A proline set within a helix, with alanines and leucines around it, marks the site this nanobody faces on its target, a response regulator transcription factor.

Target sequence: MNGLLIDDDEVYARVLQRSLERRGLALRVAHNAHDALDLAQASPPDFALVDLKLGGESGLNLIAPLRALRADMRIILVTGYASVATAVEAIKRGADNYLPKPVTAAALLRALHDEAPLEEAETMTPLSRLEWEHIQQAMQACDGNVSAAARLLGMHRRSLQRKLAKRPGPERRLGEADA

Starting nanobody: QVQLVESGGGLVQAGGSLRLSCAASGLTENTLFLAWFRRAPGKEREFVAAIIVSFDYTYYADSVKGRFTISRDHAKNTVSLQMNSLRPEDTAVYYCAALGVGGQLADLEGGRADYWGQGTRVTVSA

Here is the predicted structure of the unmutated complex.
Amino acid sequence: MNGLLIDDDEVYARVLQRSLERRGLALRVAHNAHDALDLAQASPPDFALVDLKLGGESGLNLIAPLRALRADMRIILVTGYASVATAVEAIKRGADNYLPKPVTAAALLRALHDEAPLEEAETMTPLSRLEWEHIQQAMQACDGNVSAAARLLGMHRRSLQRKLAKRPGPERRLGEADA
Amino acid sequence: QVQLVESGGGLVQAGGSLRLSCAASGLTENTLFLAWFRRAPGKEREFVAAIIVSFDYTYYADSVKGRFTISRDHAKNTVSLQMNSLRPEDTAVYYCAALGVGGQLADLEGGRADYWGQGTRVTVSA
């Protein structure tokens, strides 16, 4: 089984490549969209791991072009910012699954076989992921203004502030830019 | 509705150059490829070149690699085919085409697309 990892972090990509090769998964690496399409055109992989952020570009935009090269390619979005809203967008664009960083070989193999994630991993539940993404969208729409975002979300400012303070997990804090 | 209108066809001598244009209107986020096809007399329509609209990444048929260049002008919403070192076997009606998300490069290579222009005639004389 041959894979393509698309991630601009060269050190992380090399570590992951070595880990997967020990598990019998050959992995080619691209650090940008054009190199990814060159490699995929030359030899369409069985699966692709697509990082959400590729320098100044969104990895979401690679899903349709990769799918166009091989209809049965397993396309998995990889992100340091695991959210249900981001996962839903990836699926709507044609991804088969998503994985939070750091990606383990075990998690990848389960995602390639459509198996449930390991329950012992500390991740947000699907519902709290939807809530978190909804909050982040509101914050972005309001340019980080917590009062305006709380009004848009239909909650009190203090409630939003508490939710922002409690979500440092595997996602980076997107929170209060002006605070 | 996607609408595609080609222009720039004509008569040219072998070894010459010609630039085709396609005015593309009604493109949406569901448009994945813009492409050029051609149909020579007595033959089936064949793939010439394609460009992925989101990255301007290009694909070419082997018969035209190195001689033809597909490109986009984002300001004018046009896709162009620069044809250099033309040969008599490049004589054909050239068609602009579009293929949406969910389509395959293999569909283009098999002569298929979702939307088609009316075509522009290119004649390359010996």
């Amino acid at each position: 089984m041959n894979g393509l990892l698309i991630d601009d972090d060269e050190v992380y990509a090399r570590v992951l490549q070595r880990s997967l090769e020990r598990r019998g998964l050959a992995l080619r690496v691209a650090h940008n969209a054009h190199d990814a399409l060159d490699l995929a055109q030359a030899s369409p992989p069985d699966f692709a791991l697509v990082d959400l952020k590729l320098g100044g570009e969104s990895g979401l935009n690679l899903i349709a072009p990769l799918r166009a090269l091989r209809a049965d390619m397993r396309i998995i979005l990889v992100t340091g910012y695991a959210s249900v809203a981001t996962a839903v967008e990836a699926i709507k664009r044609g991804a088969d699954n998503y994985l939070p960083k750091p990606v383990t070989a075990a998690a990848l193999l389960r995602a390639l076989h459509d198996e449930a994630p390991l329950e012992e991993a500390e991740t947000m539940t699907p519902l709290s992921r939807l809530e978190w993404e909804h909050i982040q969208q509101a914050m972005q729409a309001c340019d980080g203004n917590v009062s305006a975002a709380a009004r848009l979300l239909g909650m009190h400012r203090r409630s939003l502030q508490r939710k922002l303070a409690k979500r440092p997990g595997p996602e980076r804090r997107l929170g209060e830019a002006d605070a | 509705q996607v609408q595609l209108v080609e222009s720039g066809g004509g008569l040219v001598q072998a070894g010459g150059s010609l630039r085709l244009s396609c005015a593309a209107s009604g493109l949406t986020e569901n448009t994945l490829f813009l492409a050029w096809f051609r149909r020579a007399p007595g033959k089936e329509r064949e793939f010439v070149a394609a460009i992925i609209v989101s990255f301007d990444y290009t694909y070419y048929a082997d018969s035209v690699k190195g001689r033809f260049t597909i490109s986009r002008d984002h300001a004018k919403n046009t896709v162009s085919l620069q044809m250099n070192s033309l040969r008599p076997e490049d004589t054909a009606v050239y068609y602009c085409a579009a293929l949406g998300v969910g389509g395959q490069l293999a569909d283009l290579e098999g002569g298929r697309a979702d939307y088609w222009g009316q075509g522009t005639r290119v004649t390359v004389s010996a």

Every structure here, and the effect of every mutation, is computed rather than measured. Each round mutates the parent sequence, meaning the best binder so far. Numbering runs sequentially along each chain, without an antibody scheme.

## Round 1

Would you estimate that F55M with Y57M strengthens, weakens or preserves binding?

Prediction: Weakens it greatly. In the parent's CDR2, F55 lies against target A33, E57, N61, L62 and P65, while Y57 touches target H34 and L37 and hydrogen-bonds to D38. Flexible methionines may replace these rings poorly, and the variant cannot be placed reliably.

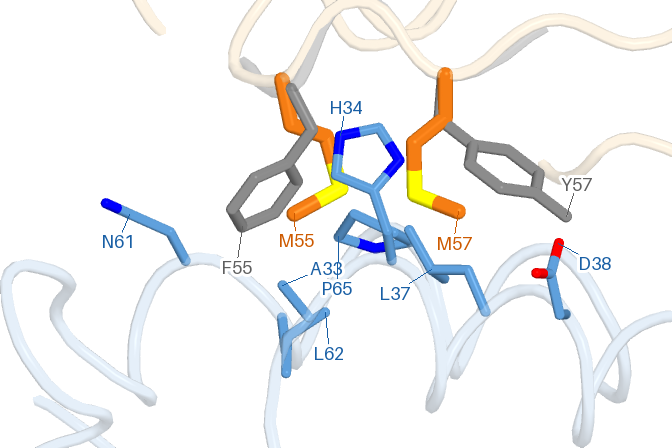
F55M and Y57M overlaid on the parent's pose near target H34, D38 and L62, with old side chains gray, new ones orange and target residues blue. In every panel, a dashed line is a polar contact in that particular model; a bond that most other predictions lack is treated as absent in the text.

## Round 2

Do I52L and Y57H give better affinity than the parent sequence has?

Prediction: No, about equal affinity. In CDR2, L52 keeps target P65 and adds L37, while H57 hydrogen-bonds to target H34 and D38. Histidine seems a workable substitute, but the parent stays.

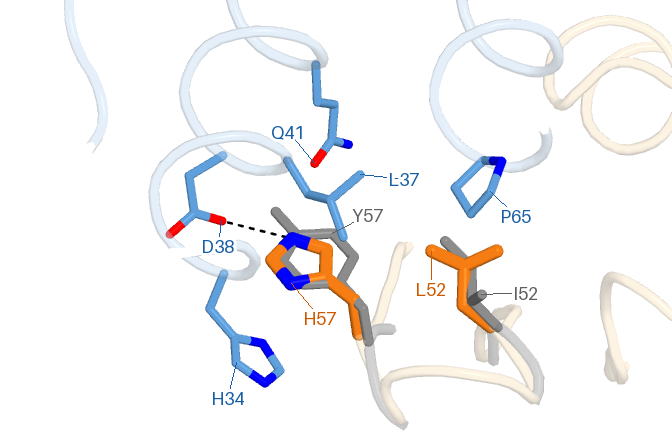
I52L and Y57H near target H34, L37, D38 and P65.

## Round 3

Y59H would impair recognition of the target. True?

Prediction: True, severely. Y59 in CDR2 rests on target Q41 and L69. With histidine, no dependable pose emerges; the smaller, more polar ring may cover this patch poorly.

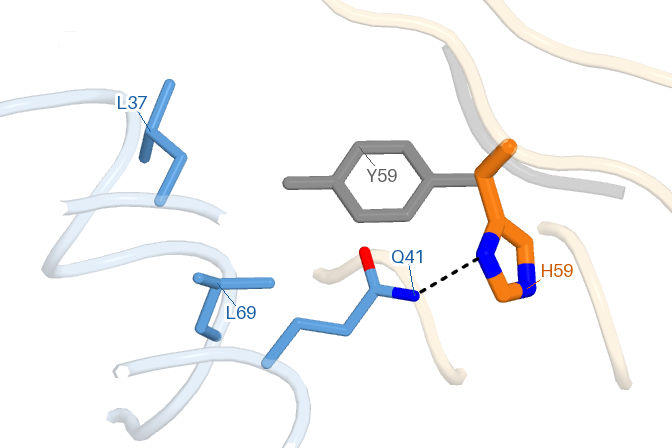
Y59H beside target L37, Q41 and L69.

## Round 4

Is this binder improved by T58P?

Prediction: It appears so, and T58P is carried forward. Neither residue contacts the target steadily, but binder I52 now reaches target L37. Proline restricts the backbone and may settle CDR2 into a favorable shape.

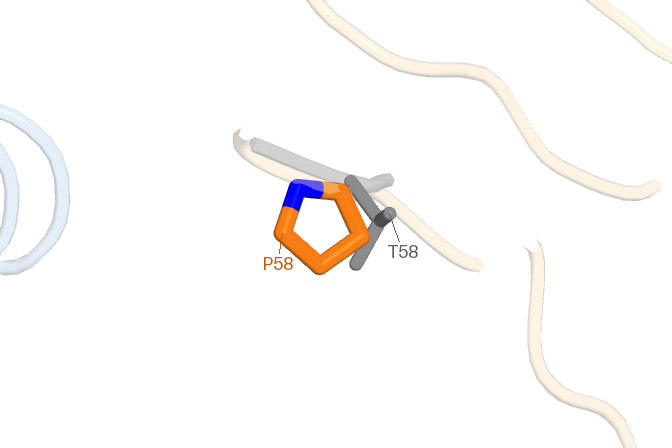
T58P, with no target residue close enough to draw.

## Round 5

If Y57V were the only difference from the parent sequence, would binding remain the same?

Prediction: No, it would decrease. Valine still touches target H34 and L37 but loses tyrosine's hydrogen bonds to D38 and Q41, suggesting that this patch needs a polar partner.

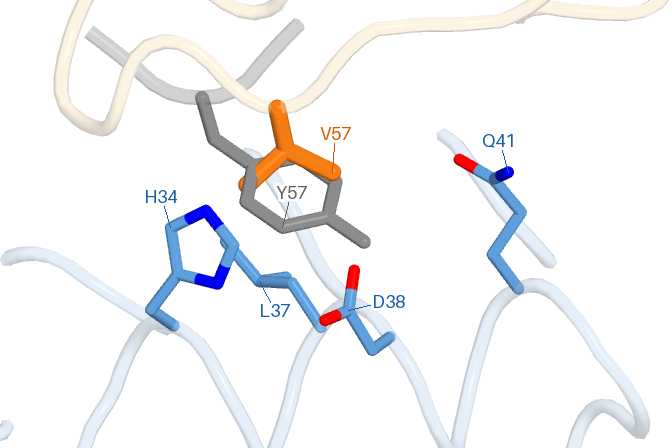
Y57V facing target H34, L37, D38 and Q41.

## Round 6

Do N30R and Y57H weaken or strengthen the binder's grip?

Prediction: They strengthen it, and both join the parent sequence. H57 hydrogen-bonds to target H34 and D38, while position 30 in CDR1 has no steady contact before or after. Binder F55 loses target P65, and binder Y59 loses target L69. The new bond to H34 may help, but neither mutation is tested alone.

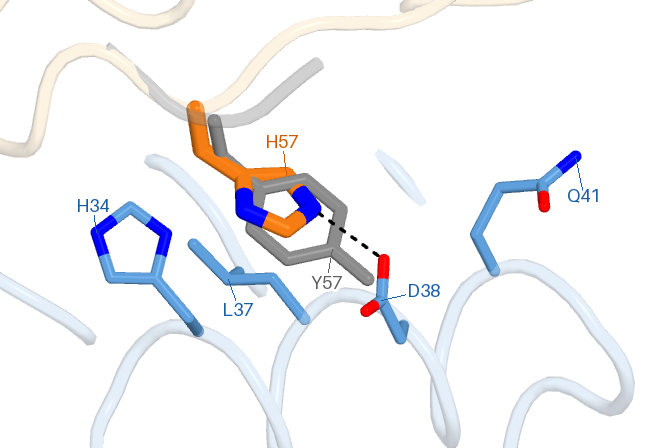
Y57H among target H34, L37, D38 and Q41.

## Round 7

What is your best estimate: do L32Y and V101Y strengthen, weaken or preserve binding?

Prediction: They weaken it sharply. L32 in CDR1 meets target A64 and P65, and V101 in CDR3 also meets A64. Tyrosines may be too bulky this close to the helix, though there is no trustworthy pose to check.

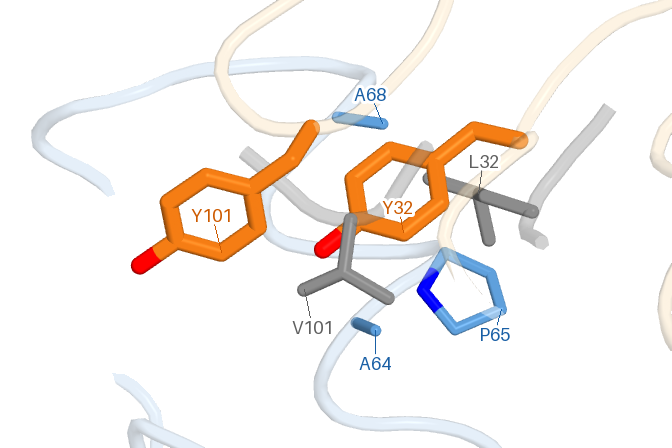
L32Y and V101Y near target A64, P65 and A68.

## Round 8

Do I52V and F55L raise affinity above that of the parent sequence?

Prediction: Yes, better affinity, and both are kept. V52 holds target P65 but releases L37. L55 retains target A33, E57, N61 and L62, while a backbone hydrogen bond to H34 disappears. Smaller hydrophobic side chains may fit more comfortably, but the contacts alone do not explain the gain.

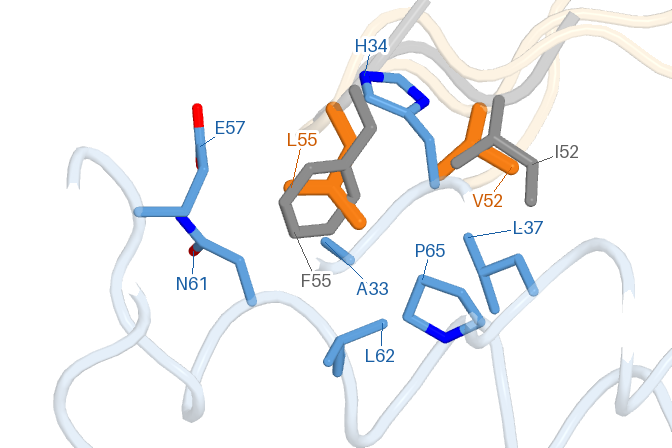
I52V and F55L near target A33, L37, L62 and P65.

## Round 9

Y59F with L105E would impair recognition. True?

Prediction: True, recognition would suffer. F59 still touches target Q41, and E105 in CDR3 keeps the backbone hydrogen bond to target A68 and the contact with L69. The cost could lie in the missing hydroxyl or in a charge beside that leucine.

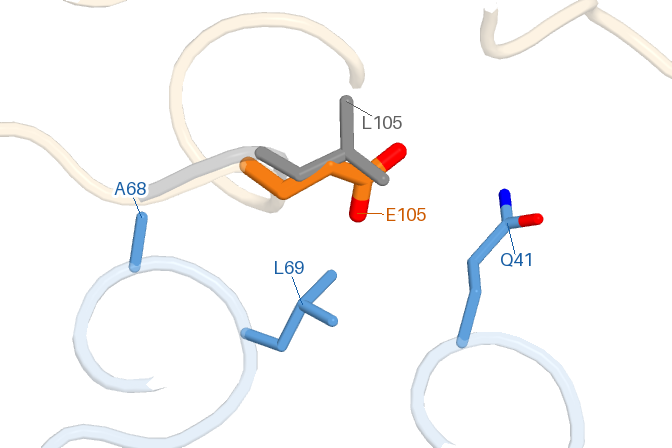
L105E beside target Q41, A68 and L69.

## Round 10

Do S54L and H57Y improve this binder?

Prediction: It appears not; binding worsens. In CDR2, L54 touches target N61 but loses serine's hydrogen bond to its backbone. Y57 bonds to target D38 and Q41 but gives up the bond to H34. Either loss could matter.

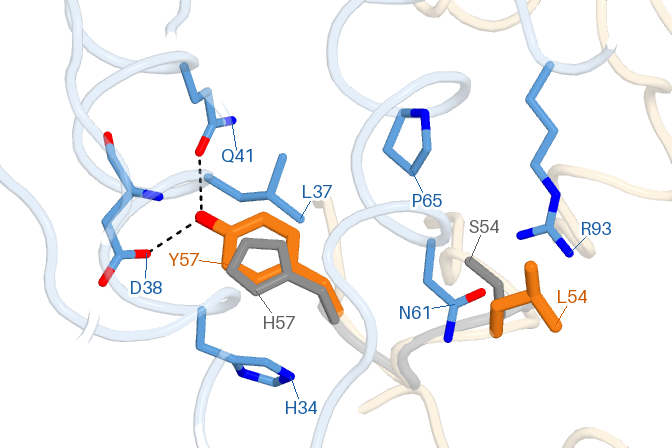
S54L and H57Y near target H34, D38, Q41 and N61.

## Round 11

If only F33V and L55N were changed, would binding remain the same?

Prediction: No, it would fall steeply. F33 in CDR1 covers target A68, and binder L55 sits against target A33 and L62. Shrinking one and making the other polar probably removes hydrophobic packing, and the binder's placement becomes uncertain.

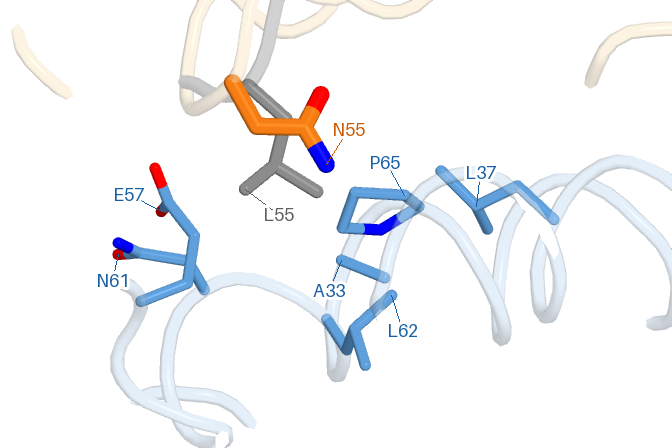
L55N overlaid on the parent's pose near target A33, N61 and L62.

## Round 12

Would you say Q104L and E109K loosen or tighten the grip?

Prediction: Neither, it is essentially unchanged, so the parent stays. In CDR3, L104 loses a hydrogen bond to the backbone of target R67 but still lies against A68 and A71. Binder position 109 only grazes target Q41 with either charge.

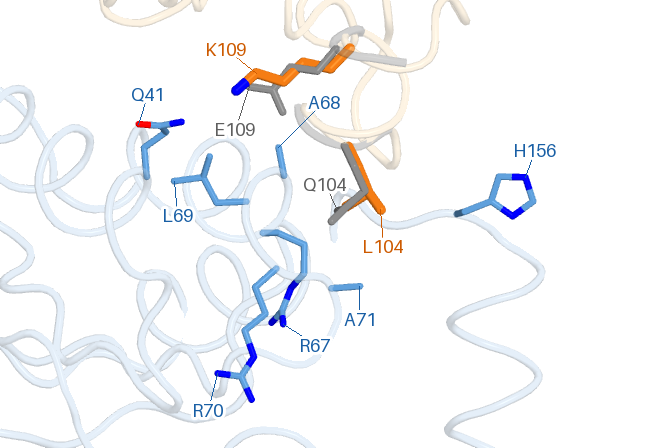
Q104L and E109K near target Q41, R67, A68 and A71.

## Round 13

By your estimate, does Y59R strengthen, weaken or preserve binding?

Prediction: Weakens it. Arginine keeps contact with target Q41 and even adds a hydrogen bond to it. That apparently does not make up for tyrosine's broad, uncharged ring.

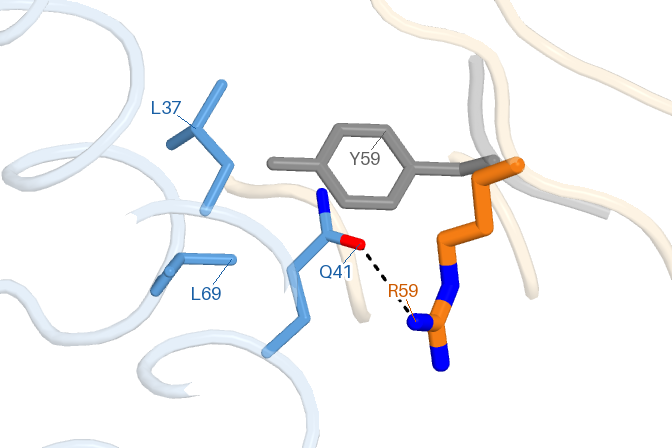
Y59R beside target L37, Q41 and L69.

## Round 14

Do L55W and G102K give better affinity than the parent sequence has?

Prediction: No, far poorer affinity. W55 keeps leucine's partners and adds a hydrogen bond to the backbone of target N61, while position 102 in CDR3 remains without steady contact. The contacts do not explain the drop; tryptophan's bulk or the loss of glycine's flexibility might.

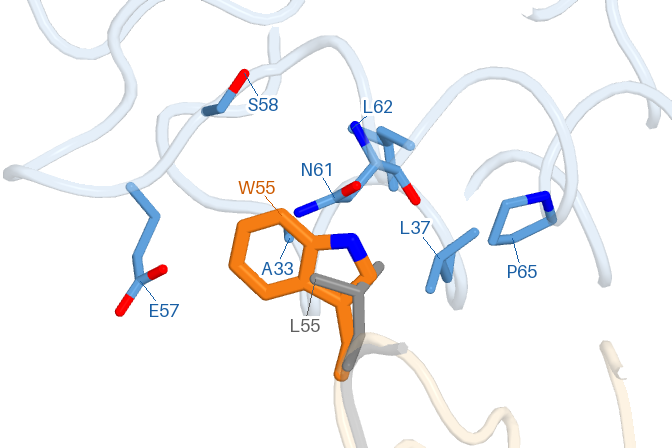
L55W among target A33, E57, N61 and L62.

## Round 15

G102L with L105R would impair recognition. True?

Prediction: True, it would be impaired. L102 finds no steady partner, and R105 preserves the backbone bond to target A68 and the packing against L69. As in earlier rounds, a charge beside that leucine or the missing glycine may be responsible.

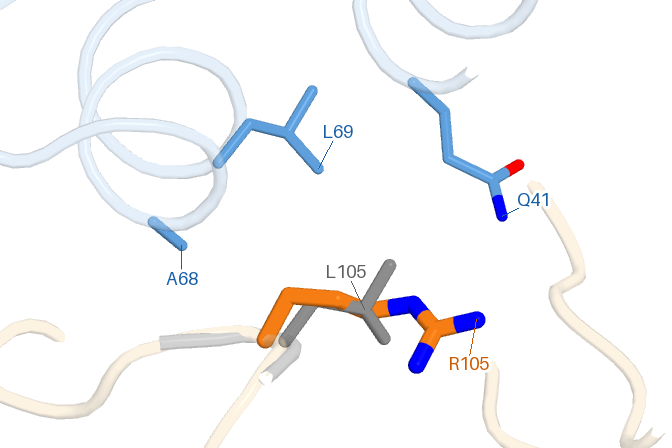
L105R beside target Q41, A68 and L69.

## Round 16

Is this binder improved by R30S?

Prediction: It appears not; binding is about the same, and the parent stays. Serine drops a glancing contact with target G154, and binder L55 loses target E57. The arginine itself seems to contribute little.

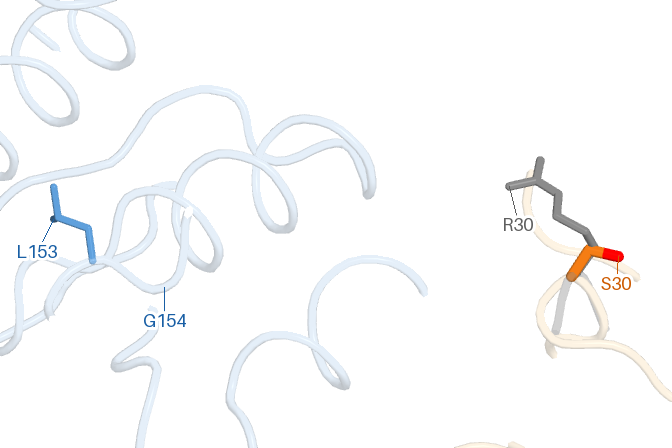
R30S near target L153 and G154.

## Round 17

With S54F and H57R as the only differences, would binding remain the same?

Prediction: No, it would decrease greatly. F54 forfeits the hydrogen bond to target N61 and merely brushes target E57. R57 forms a salt bridge with target D38 and a hydrogen bond to Q41, but leaves H34. Pairing charges apparently cannot offset the losses.

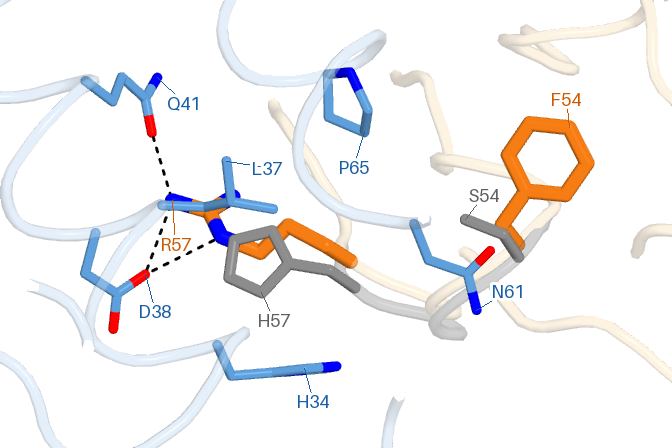
S54F and H57R near target H34, D38, Q41 and N61.

## Round 18

Do L32D and L55I weaken or strengthen the grip?

Prediction: They weaken it drastically, leaving no reliable pose. D32 puts a charge where leucine meets nonpolar target A64 and P65, and I55 changes the branching beside target A33 and L62. The charge is a plausible cause, but the effects cannot be separated.

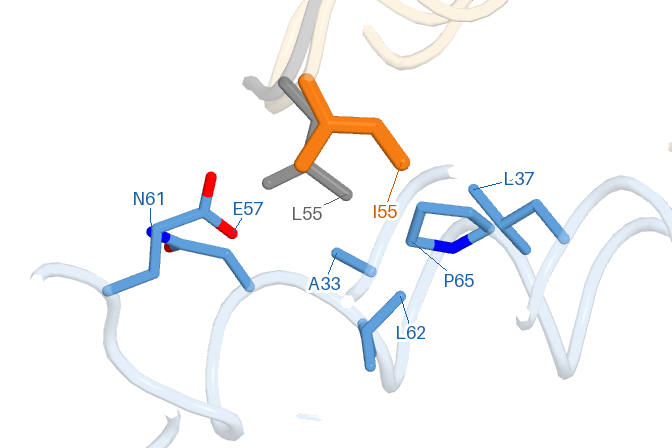
L55I among target A33, E57, N61 and L62.

## What the target wants

The best design is the round 8 variant, carrying N30R, I52V, F55L, Y57H and T58P. It has a confidently modelled interface and is predicted to bind far better than the start.

Final sequence: QVQLVESGGGLVQAGGSLRLSCAASGLTERTLFLAWFRRAPGKEREFVAAIVVSLDHPYYADSVKGRFTISRDHAKNTVSLQMNSLRPEDTAVYYCAALGVGGQLADLEGGRADYWGQGTRVTVSA

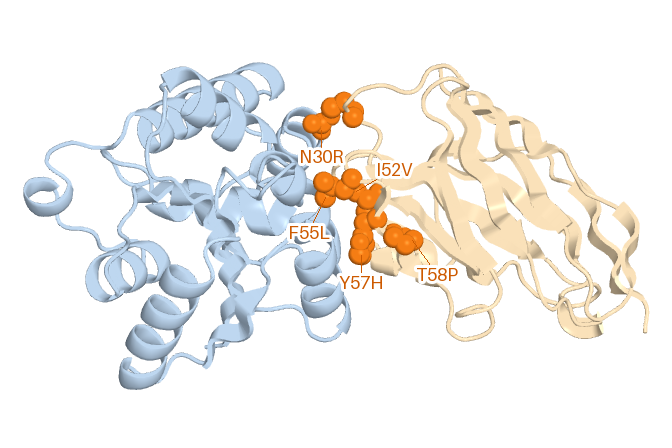
The final complex, with the target pale blue, the binder pale orange and side chains that differ from the start as orange spheres.

In CDR2, the predictions favor moderately sized hydrophobic side chains, with V52 on target P65 and L55 against target A33 and L62. Around them, they favor S54 bonding to the backbone of target N61, H57 bonding to target H34 and D38, tyrosine at 59 against target Q41, and proline at 58, probably for shape.

From the other loops, nonpolar L32, F33 and V101 cover target A64, P65 and A68. Binder L105 bonds backbone to backbone with target A68 and rests on L69, while Q104 lies against target A68 and A71. Binder positions 30, 104 and 109 appear more tolerant.

The predictions disfavor valine at binder position 57 and histidine or arginine at 59. On the less certain evidence of paired mutations, they also argue against charge at 32 or 105, tyrosines at 32 and 101, shrinking F33, enlarging S54, a polar or very large residue at 55, and replacing G102.